# Editing a minibinder against a DUF1573 domain-containing protein

The target is a DUF1573 domain-containing protein from Bacteroidota.

Target sequence: MKKLLLSLSVVLAVSGVSYAQSHDGQPTATTTAAPATAAPASSLKPENLSFNEEIHDFGTVAEGGDINTEFVFKNTGKEPIIIQSVNVSCGCTSPSWSKDPVLPGKKGIIPVTYHTQGRVGQFNKPITVMSNAGTKVITIKGTVEKAPENSVPTNKSMVKMN

Starting binder sequence: SNEEEERVFLELLELFKQTSDPAYIGRNADEILEKARFLIEFVENEEHKERLEEYFRAMEELKRQGDDAGFTAAFINFFAVLYLDYYERKERQ

Structure prediction before any mutation:
């Protein structure tokens, strides 16, 4: 099967910004055309979902337990923000983000949990926040170290204790 | 009246809480539209009313198309503005 279909359009203009997506895999001048779903956009833009920090660094933590943070944002728009979904990558949960509208000028919280058991090493995990203001990506990162597991030292000075 | 507005607002809020289920929202689209139309009458802010009417017309069209996901998205945007208007008015009173 030839890739005729892929060489055409490979893609898409995205609404919301006049030059939203500049990645056409094969730049064709005519590729547009979101189907006309008639829902009007809100007045909100992704920058209205204004996080204090978009990257949270846990630093170095011991393997075993869950570690938690909260991403705090301020609504800088003129309409309430509604978080529609929080899509997490492997190893993360967002256990209970609020569906309540976040009024203009108010703050909202997106809790994130990272499960460290079985995940020794560095991590850098994107979290996609979808809302009526659009999509924002926030990130957790850090390093999980194996907790020291000391067996109680038996006396190793004995010859037979090796 | 304030009591009627509050009652219908709270009923619409309960429907809004189900927006993770577009099929449920679509099955209740007539009720949603009826309550939304009633609540627009209490809106005094002209900017809010204009946006609410725009979303309302989109909801009507998307219902006619049988597009439950689109209807739900428009309903979310409608309710966001309605919620803002409602609480702004209640804080002034």
């Amino acid at each position: 099967m030839k890739k005729l279909l892929l060489s055409l359009s490979v893609v898409l203009a995205v609404s919301g910004v006049s030059y939203a997506q500049s990645h056409d895999g094969q730049p064709t001048a005519t590729t547009t055309a979101a189907p006309a779903t008639a829902a009007p956009a809100s007045s909100l833009k992704p920058e209205n979902l204004s996080f204090n920090e978009e990257i949270h660094d846990f630093g170095t933590v011991a393997e075993g337990g869950d570690i938690n943070t909260e991403f705090v944002f301020k609504n800088t728009g003129k309409e309430p923000i509604i978080i529609q979904s929080v899509n997490v990558s492997c190893g993360c949960t967002s256990p209970s983000w609020s569906k309540d509208p976040v009024l203009p000028g108010k703050k909202g919280i997106i809790p994130v949990t990272y499960h460290t058991q079985g995940r020794v090493g560095q991590f850098n995990k994107p979290i996609t926040v979808m809302s009526n203001a659009g999509t924002k990506v926030i990130t957790i990162k850090g390093t999980v170290e194996k907790a020291p597991e000391n067996s109680v030292p038996t006396n190793k000075s004995m010859v037979k204790m090796n | 009246s304030n009591e009627e507005e509050e009652r219908v607002f709270l009923e619409l809020l309960e429907l809004f809480k189900q927006t993770s289920d577009p099929a449920y929202i679509g099955r209740n689209a007539d009720e949603i539209l009826e309550k939304a139309r009633f609540l627009i009458e209490f809106v005094e802010n002209e900017e809010h009313k204009e946006r609410l009417e725009e979303y309302f017309r989109a909801m009507e069209e998307l219902k006619r198309q049988g597009d439950d996901a689109g209807f739900t998205a428009a309903f979310i945007n409608f309710f966001a503005v309605l919620y803002l208007d409602y609480y702004e008015r209640k804080e002034r009173q």

Every structure and outcome here is a computational prediction, with nothing measured at the bench.

## Helices 3 and 4

The first step puts tryptophan in place of Ala80, which sits on the binder's helix 4 against target Pro80 and Ile82. Predicted affinity falls sharply relative to the parent, the best design so far. No reliable pose emerges, probably because an indole ring cannot fit where a methyl group sat.

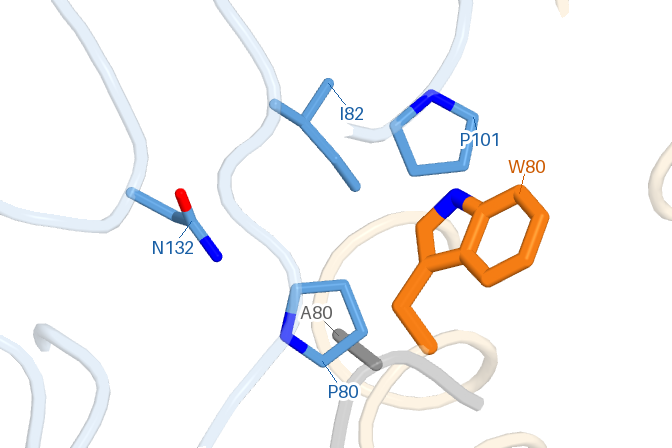
Tryptophan (orange) in place of binder Ala80 (gray), with target Pro80, Ile82, Pro101 and Asn132 in blue. Each close-up shows one of several predicted models, with close polar atoms joined by dashes; the text goes by what most predictions agree on, which may be fewer bonds.

One turn along comes phenylalanine in place of Leu84, which rests on target Pro80 and Pro104. This is predicted to weaken binding. The binder cannot be placed with confidence; a rigid ring may suit these prolines less well than leucine does.

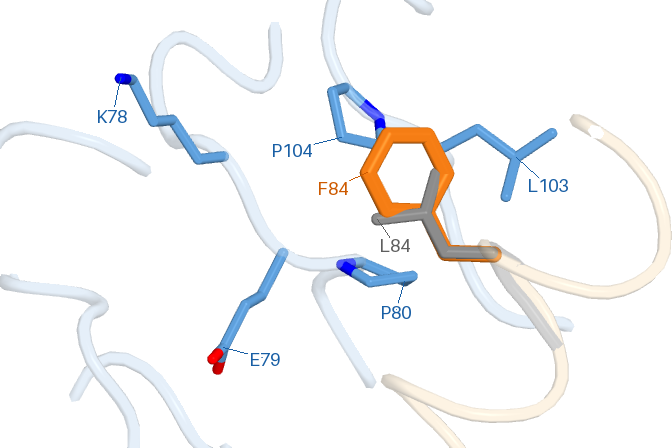
Phenylalanine in place of binder Leu84, near target Pro80, Leu103 and Pro104.

The next step pairs arginine in place of Leu62, on helix 3 against target Thr37, with histidine in place of Tyr83, on helix 4 against target Pro101 and Leu103. The pair ranks far worse. There is no dependable pose to inspect, and either edit could be responsible, since both make a packing residue more polar.

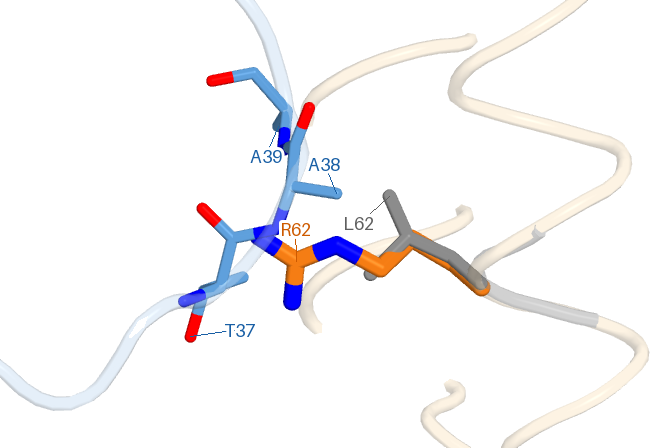
Arginine in place of binder Leu62, with target Thr37, Ala38 and Ala39.

Still on the starting design, aspartate goes in place of Asn77, a helix 4 residue hydrogen-bonded to the backbone of target Pro40. Predicted affinity rises, and this becomes the parent. The binder shifts, leaving Asp77 without a steady partner and bringing its Phe79 onto target Pro101. The benefit may come from that repositioning rather than from the carboxylate directly.

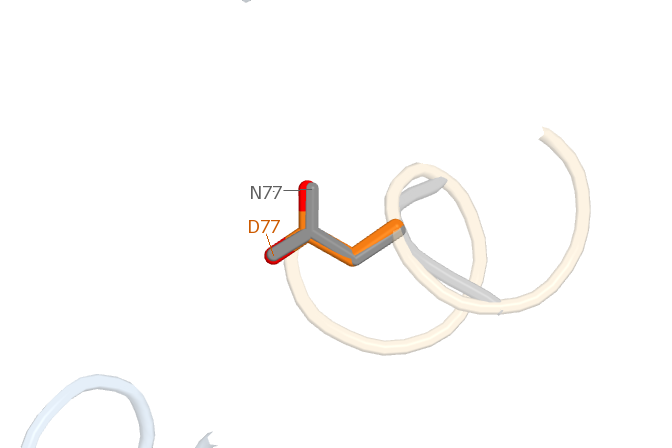
Aspartate in place of binder Asn77, with no target residue near enough to draw.

## Helix 2 and the patch around target Pro80

On helix 2, phenylalanine goes in place of Gly26, which has no lasting contact with the target. The edit is predicted to be neutral and is not kept. The pose moves, but the ring finds no partner either, so it presumably lies outside the interface.

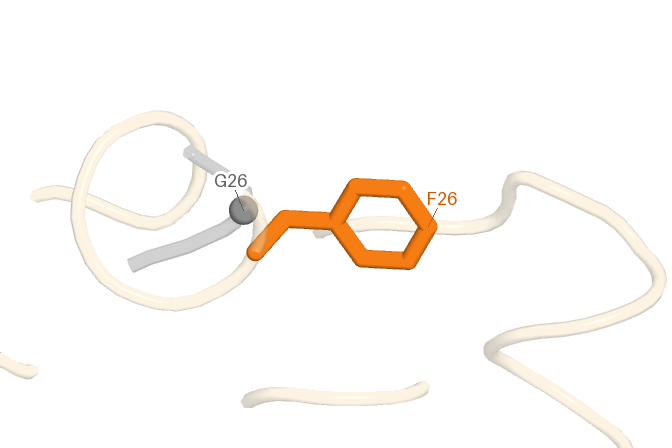
Phenylalanine in place of binder Gly26, with no target residue in drawing range.

Back on helix 4, tyrosine goes in place of Ala80, which in this parent only grazes target Pro80 and Ile82. This is predicted to destabilize the complex severely. As with tryptophan, no credible pose remains, suggesting that alanine's value is in letting the helix approach closely.

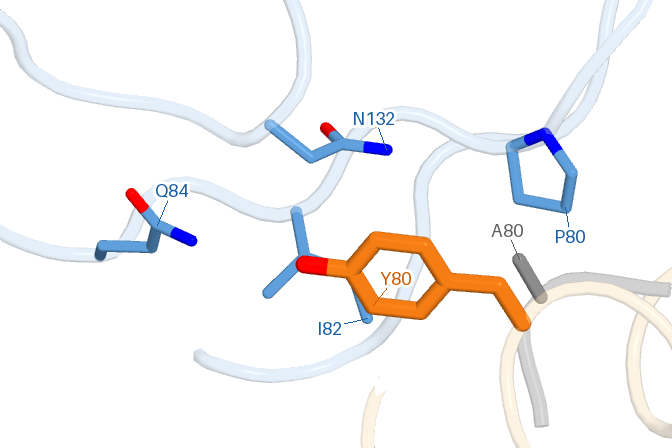
Tyrosine in place of binder Ala80, with target Pro80, Ile82, Gln84 and Asn132.

Next is tryptophan in place of Leu84, still seated on target Pro80 and Pro104. The variant ranks worse. The indole keeps both prolines and also reaches target Lys78, Glu79 and Leu103, but the binder moves and its Phe79 leaves target Pro101. Bulk here seems to buy local contact at the expense of the overall fit.

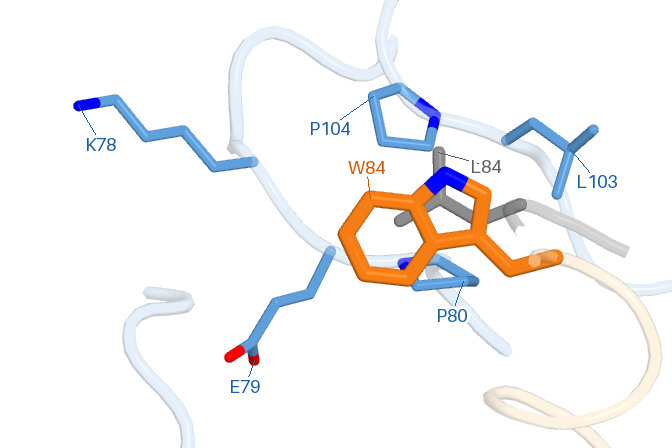
Tryptophan in place of binder Leu84, among target Lys78, Glu79, Pro80, Leu103 and Pro104.

## The charged residues of helices 1 and 3

Glutamate in place of Lys17 comes together with aspartate in place of Glu54. Lys17, on helix 1, lies against target Lys99 and forms a salt bridge with target Asp100; Glu54, on helix 3, brushes target Leu6, Thr37 and Pro40. Predicted affinity falls. Glu17 now sits near the like-charged target Asp100, and Asp54 has no steady contact. In the shifted pose, binder Ile76 gains target Gln84 while binder Phe79 loses target Pro101. Repulsion is a plausible cause, though neither edit is tested alone.

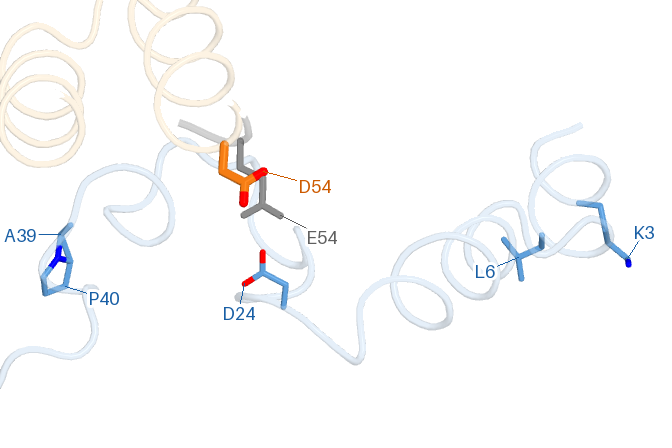
Aspartate in place of binder Glu54, with target Lys3, Leu6, Asp24, Ala39 and Pro40.

Serine then goes in place of Glu53, a helix 3 residue with no regular target partner. Predicted binding is essentially unchanged, and the parent stays. The pose adjusts, but serine is equally unengaged, so this charge appears dispensable.

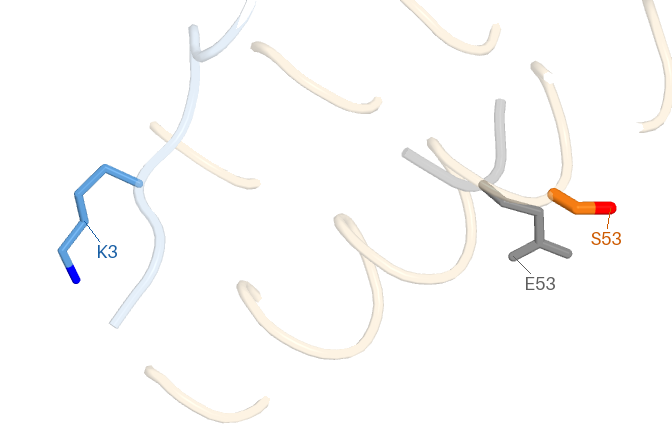
Serine in place of binder Glu53, with target Lys3.

Two charges on helix 3 are now reversed: lysine in place of Glu54, lightly touching target Leu6, Thr37 and Pro40, and glutamate in place of Arg57, which has no stable contact. The pair ranks about level with the parent and is dropped. Lys54 skims target Ala38, Glu57 stays free, and a shift brings binder Arg51 against target Pro40. Both edited positions look peripheral.

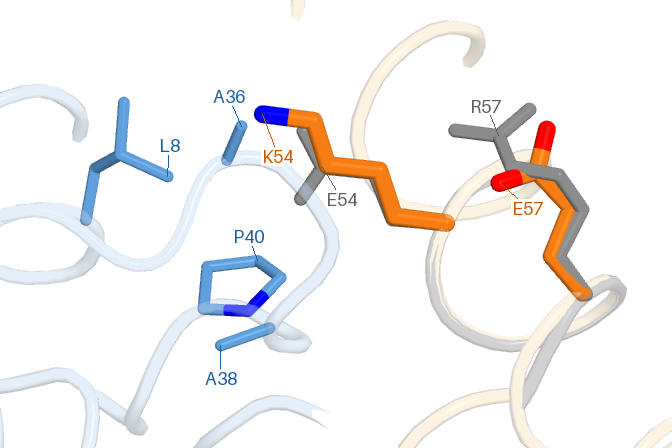
Lysine in place of binder Glu54 and glutamate in place of Arg57, with target Leu8, Ala36, Ala38 and Pro40.

On the same helix, lysine goes in place of Arg51, the salt-bridge partner of target Glu79. The edit is predicted to be deleterious. Lysine keeps the bridge in an altered pose, so the contacts do not explain the loss. Arginine's longer reach and broad guanidinium group may offer better geometry.

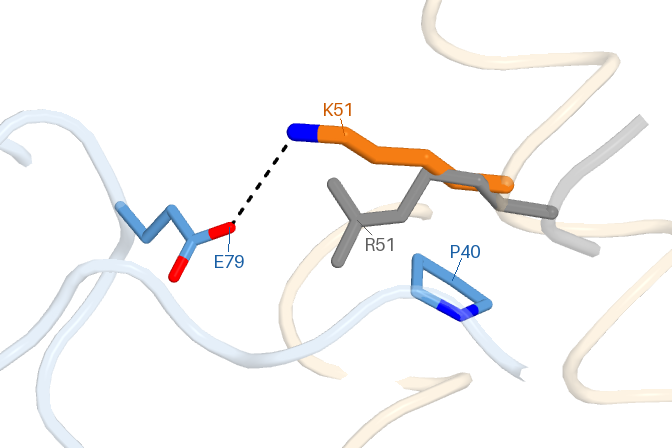
Lysine in place of binder Arg51, with target Pro40 and Glu79.

## Helix 1 and target Ile82

On helix 1, methionine goes in place of Leu10, which makes no steady target contact, and isoleucine in place of Phe16, which covers target Ile82 and Pro101. Together they are predicted to strengthen binding greatly, and both join Asp77 in the new parent.

Met10 remains off the target, and Ile16 retains only target Ile82. The binder resettles, however: its Leu13 meets target Pro101, its Thr19 makes a backbone hydrogen bond with target Gln84, and its Ile76 leans on that same glutamine, while its Leu84 gives up target Pro104. A smaller residue at position 16 may let its neighbors come closer, but methionine could also alter the binder's own packing, so the credit belongs to the pair.

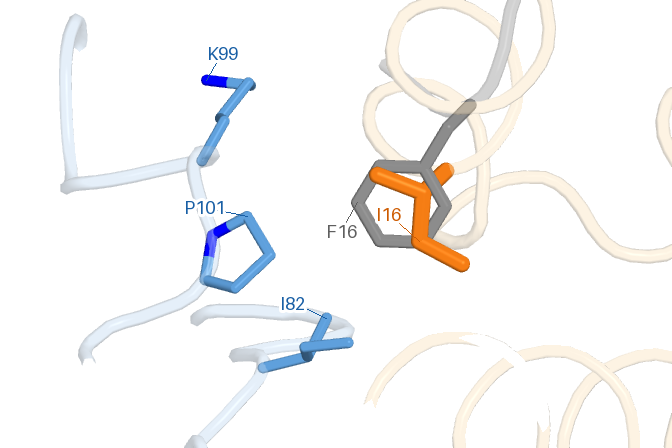
Isoleucine in place of binder Phe16, with target Ile82, Lys99 and Pro101.

## Helix 4 and the loop after helix 1

Serine goes in place of Thr19, the loop residue with the backbone bond to target Gln84, alongside methionine in place of Leu84, now resting on target Pro80. Predicted affinity holds steady, and neither edit is retained. In a shifted pose, Ser19 keeps the bond and nestles against target Gln84, while Met84 contacts target Glu79 and Pro80. A flexible chain seems tolerated at position 84 where rings are not.

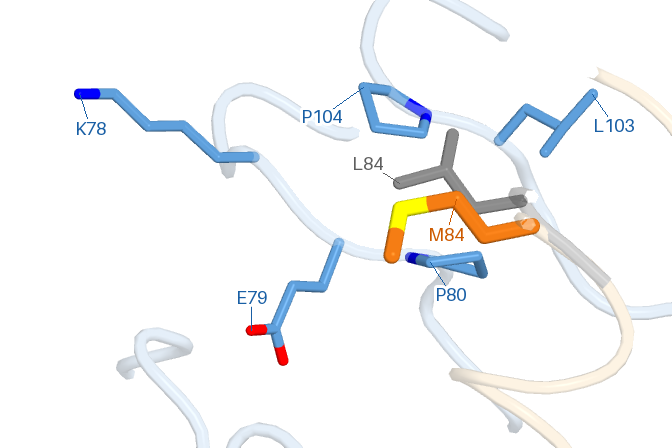
Methionine in place of binder Leu84, with target Lys78, Glu79, Pro80, Leu103 and Pro104.

On helix 4, valine goes in place of Ala74, which touches target Tyr19, and glutamine in place of Asp77, which now hydrogen-bonds to that tyrosine. The combination is predicted to be neutral, leaving the parent as it is. Val74 meets target Ala39 instead, and Gln77 just reaches target Asn132. These two contacts with the tyrosine appear replaceable.

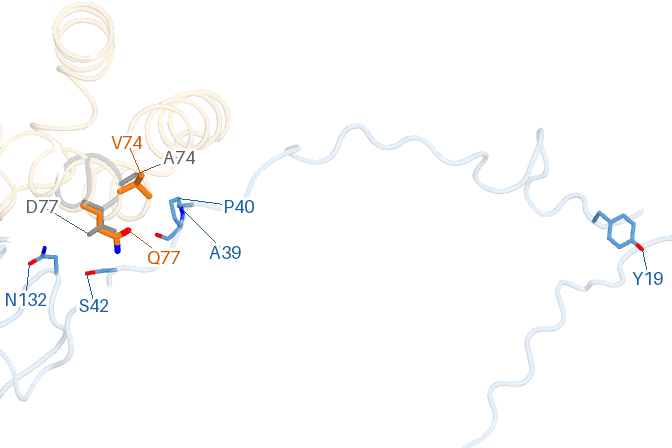
Valine in place of binder Ala74 and glutamine in place of Asp77, with target Tyr19, Ala39 and Asn132.

Asparagine in place of Asp77, the hydrogen-bond partner of target Tyr19, restores the starting residue. It ranks about the same, so aspartate stays. Asn77 bonds to the backbone of target Pro40 again and touches target Ser42. Binder Tyr55 leaves target Ala39 and moves its hydrogen bond from the backbone of target Pro40 to that of Ala41, while binder Ala58 gains target Pro40. Aspartate's earlier advantage apparently depends on the rest of the design.

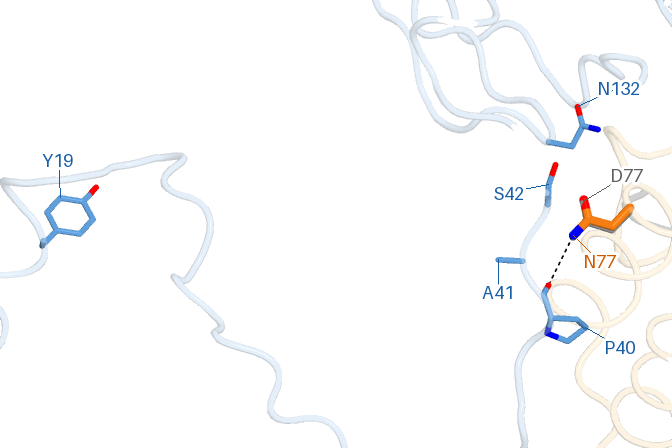
Asparagine in place of binder Asp77, with target Tyr19, Pro40, Ala41, Ser42 and Asn132.

Tyrosine in place of Thr19, with its backbone bond to target Gln84, is combined with asparagine in place of Pro22, a helix 2 residue in faint contact with the same glutamine. This is predicted to destabilize the complex. Tyr19 turns to target Lys99, with packing and a backbone hydrogen bond, and Asn22 has no consistent partner. As the binder moves, its Tyr55 loses target Ala39 and the bond to target Pro40, and its Phe79 loses target Ile82. Either the added bulk or the loss of proline's rigidity could be disturbing the fit.

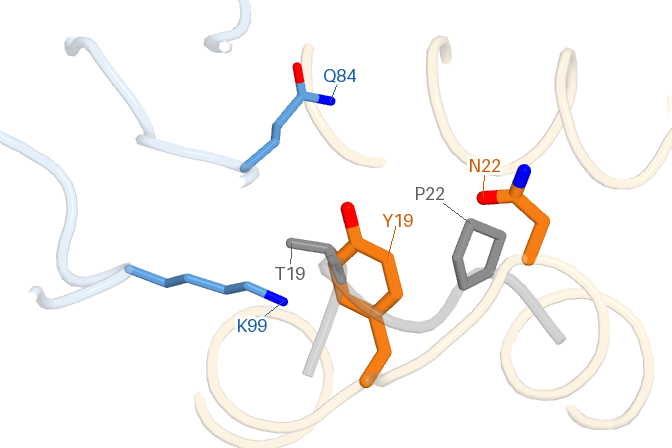
Tyrosine in place of binder Thr19 and asparagine in place of Pro22, with target Gln84 and Lys99.

## The whole interface

The best design carries methionine in place of Leu10, isoleucine in place of Phe16 and aspartate in place of Asn77. It ranks far better than the start, with a confidently predicted interface.

Final binder sequence: SNEEEERVFMELLELIKQTSDPAYIGRNADEILEKARFLIEFVENEEHKERLEEYFRAMEELKRQGDDAGFTAAFIDFFAVLYLDYYERKERQ

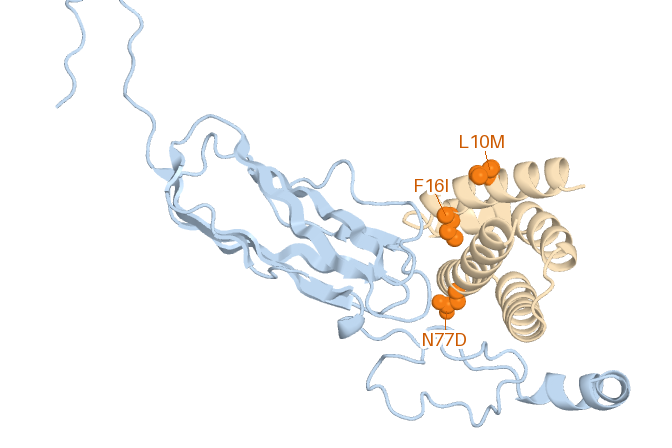
The final complex, with the target pale blue, the binder pale orange and the edited side chains as orange spheres.

The predictions favor a closely fitted hydrophobic surface over target Pro80, Ile82, Pro101 and Leu103. The binder supplies it with Leu13 and Ile16 from helix 1, and Ile76, Phe79, Ala80, Tyr83, Leu84 and Tyr87 from helix 4. Position 80 does best small, position 84 with leucine or perhaps methionine, and position 16 with isoleucine, at least alongside Met10.

Around that surface, the favored design pairs Lys17 with target Asp100 and Arg51 with target Glu79, while Thr19 and Ser20 make backbone hydrogen bonds to the target's strand at Gln84. Binder Tyr55 lies over target Ala39 and Pro40, and binder Leu62 against target Tyr19. Position 77 accepts several polar side chains in this background.

The predictions argue against aromatic rings at binder positions 80 and 84, and against lysine at 51. More tentatively, because the evidence comes from paired edits, they discourage an acid at 17, more polar replacements at 62 and 83, and tyrosine at 19 with asparagine at 22.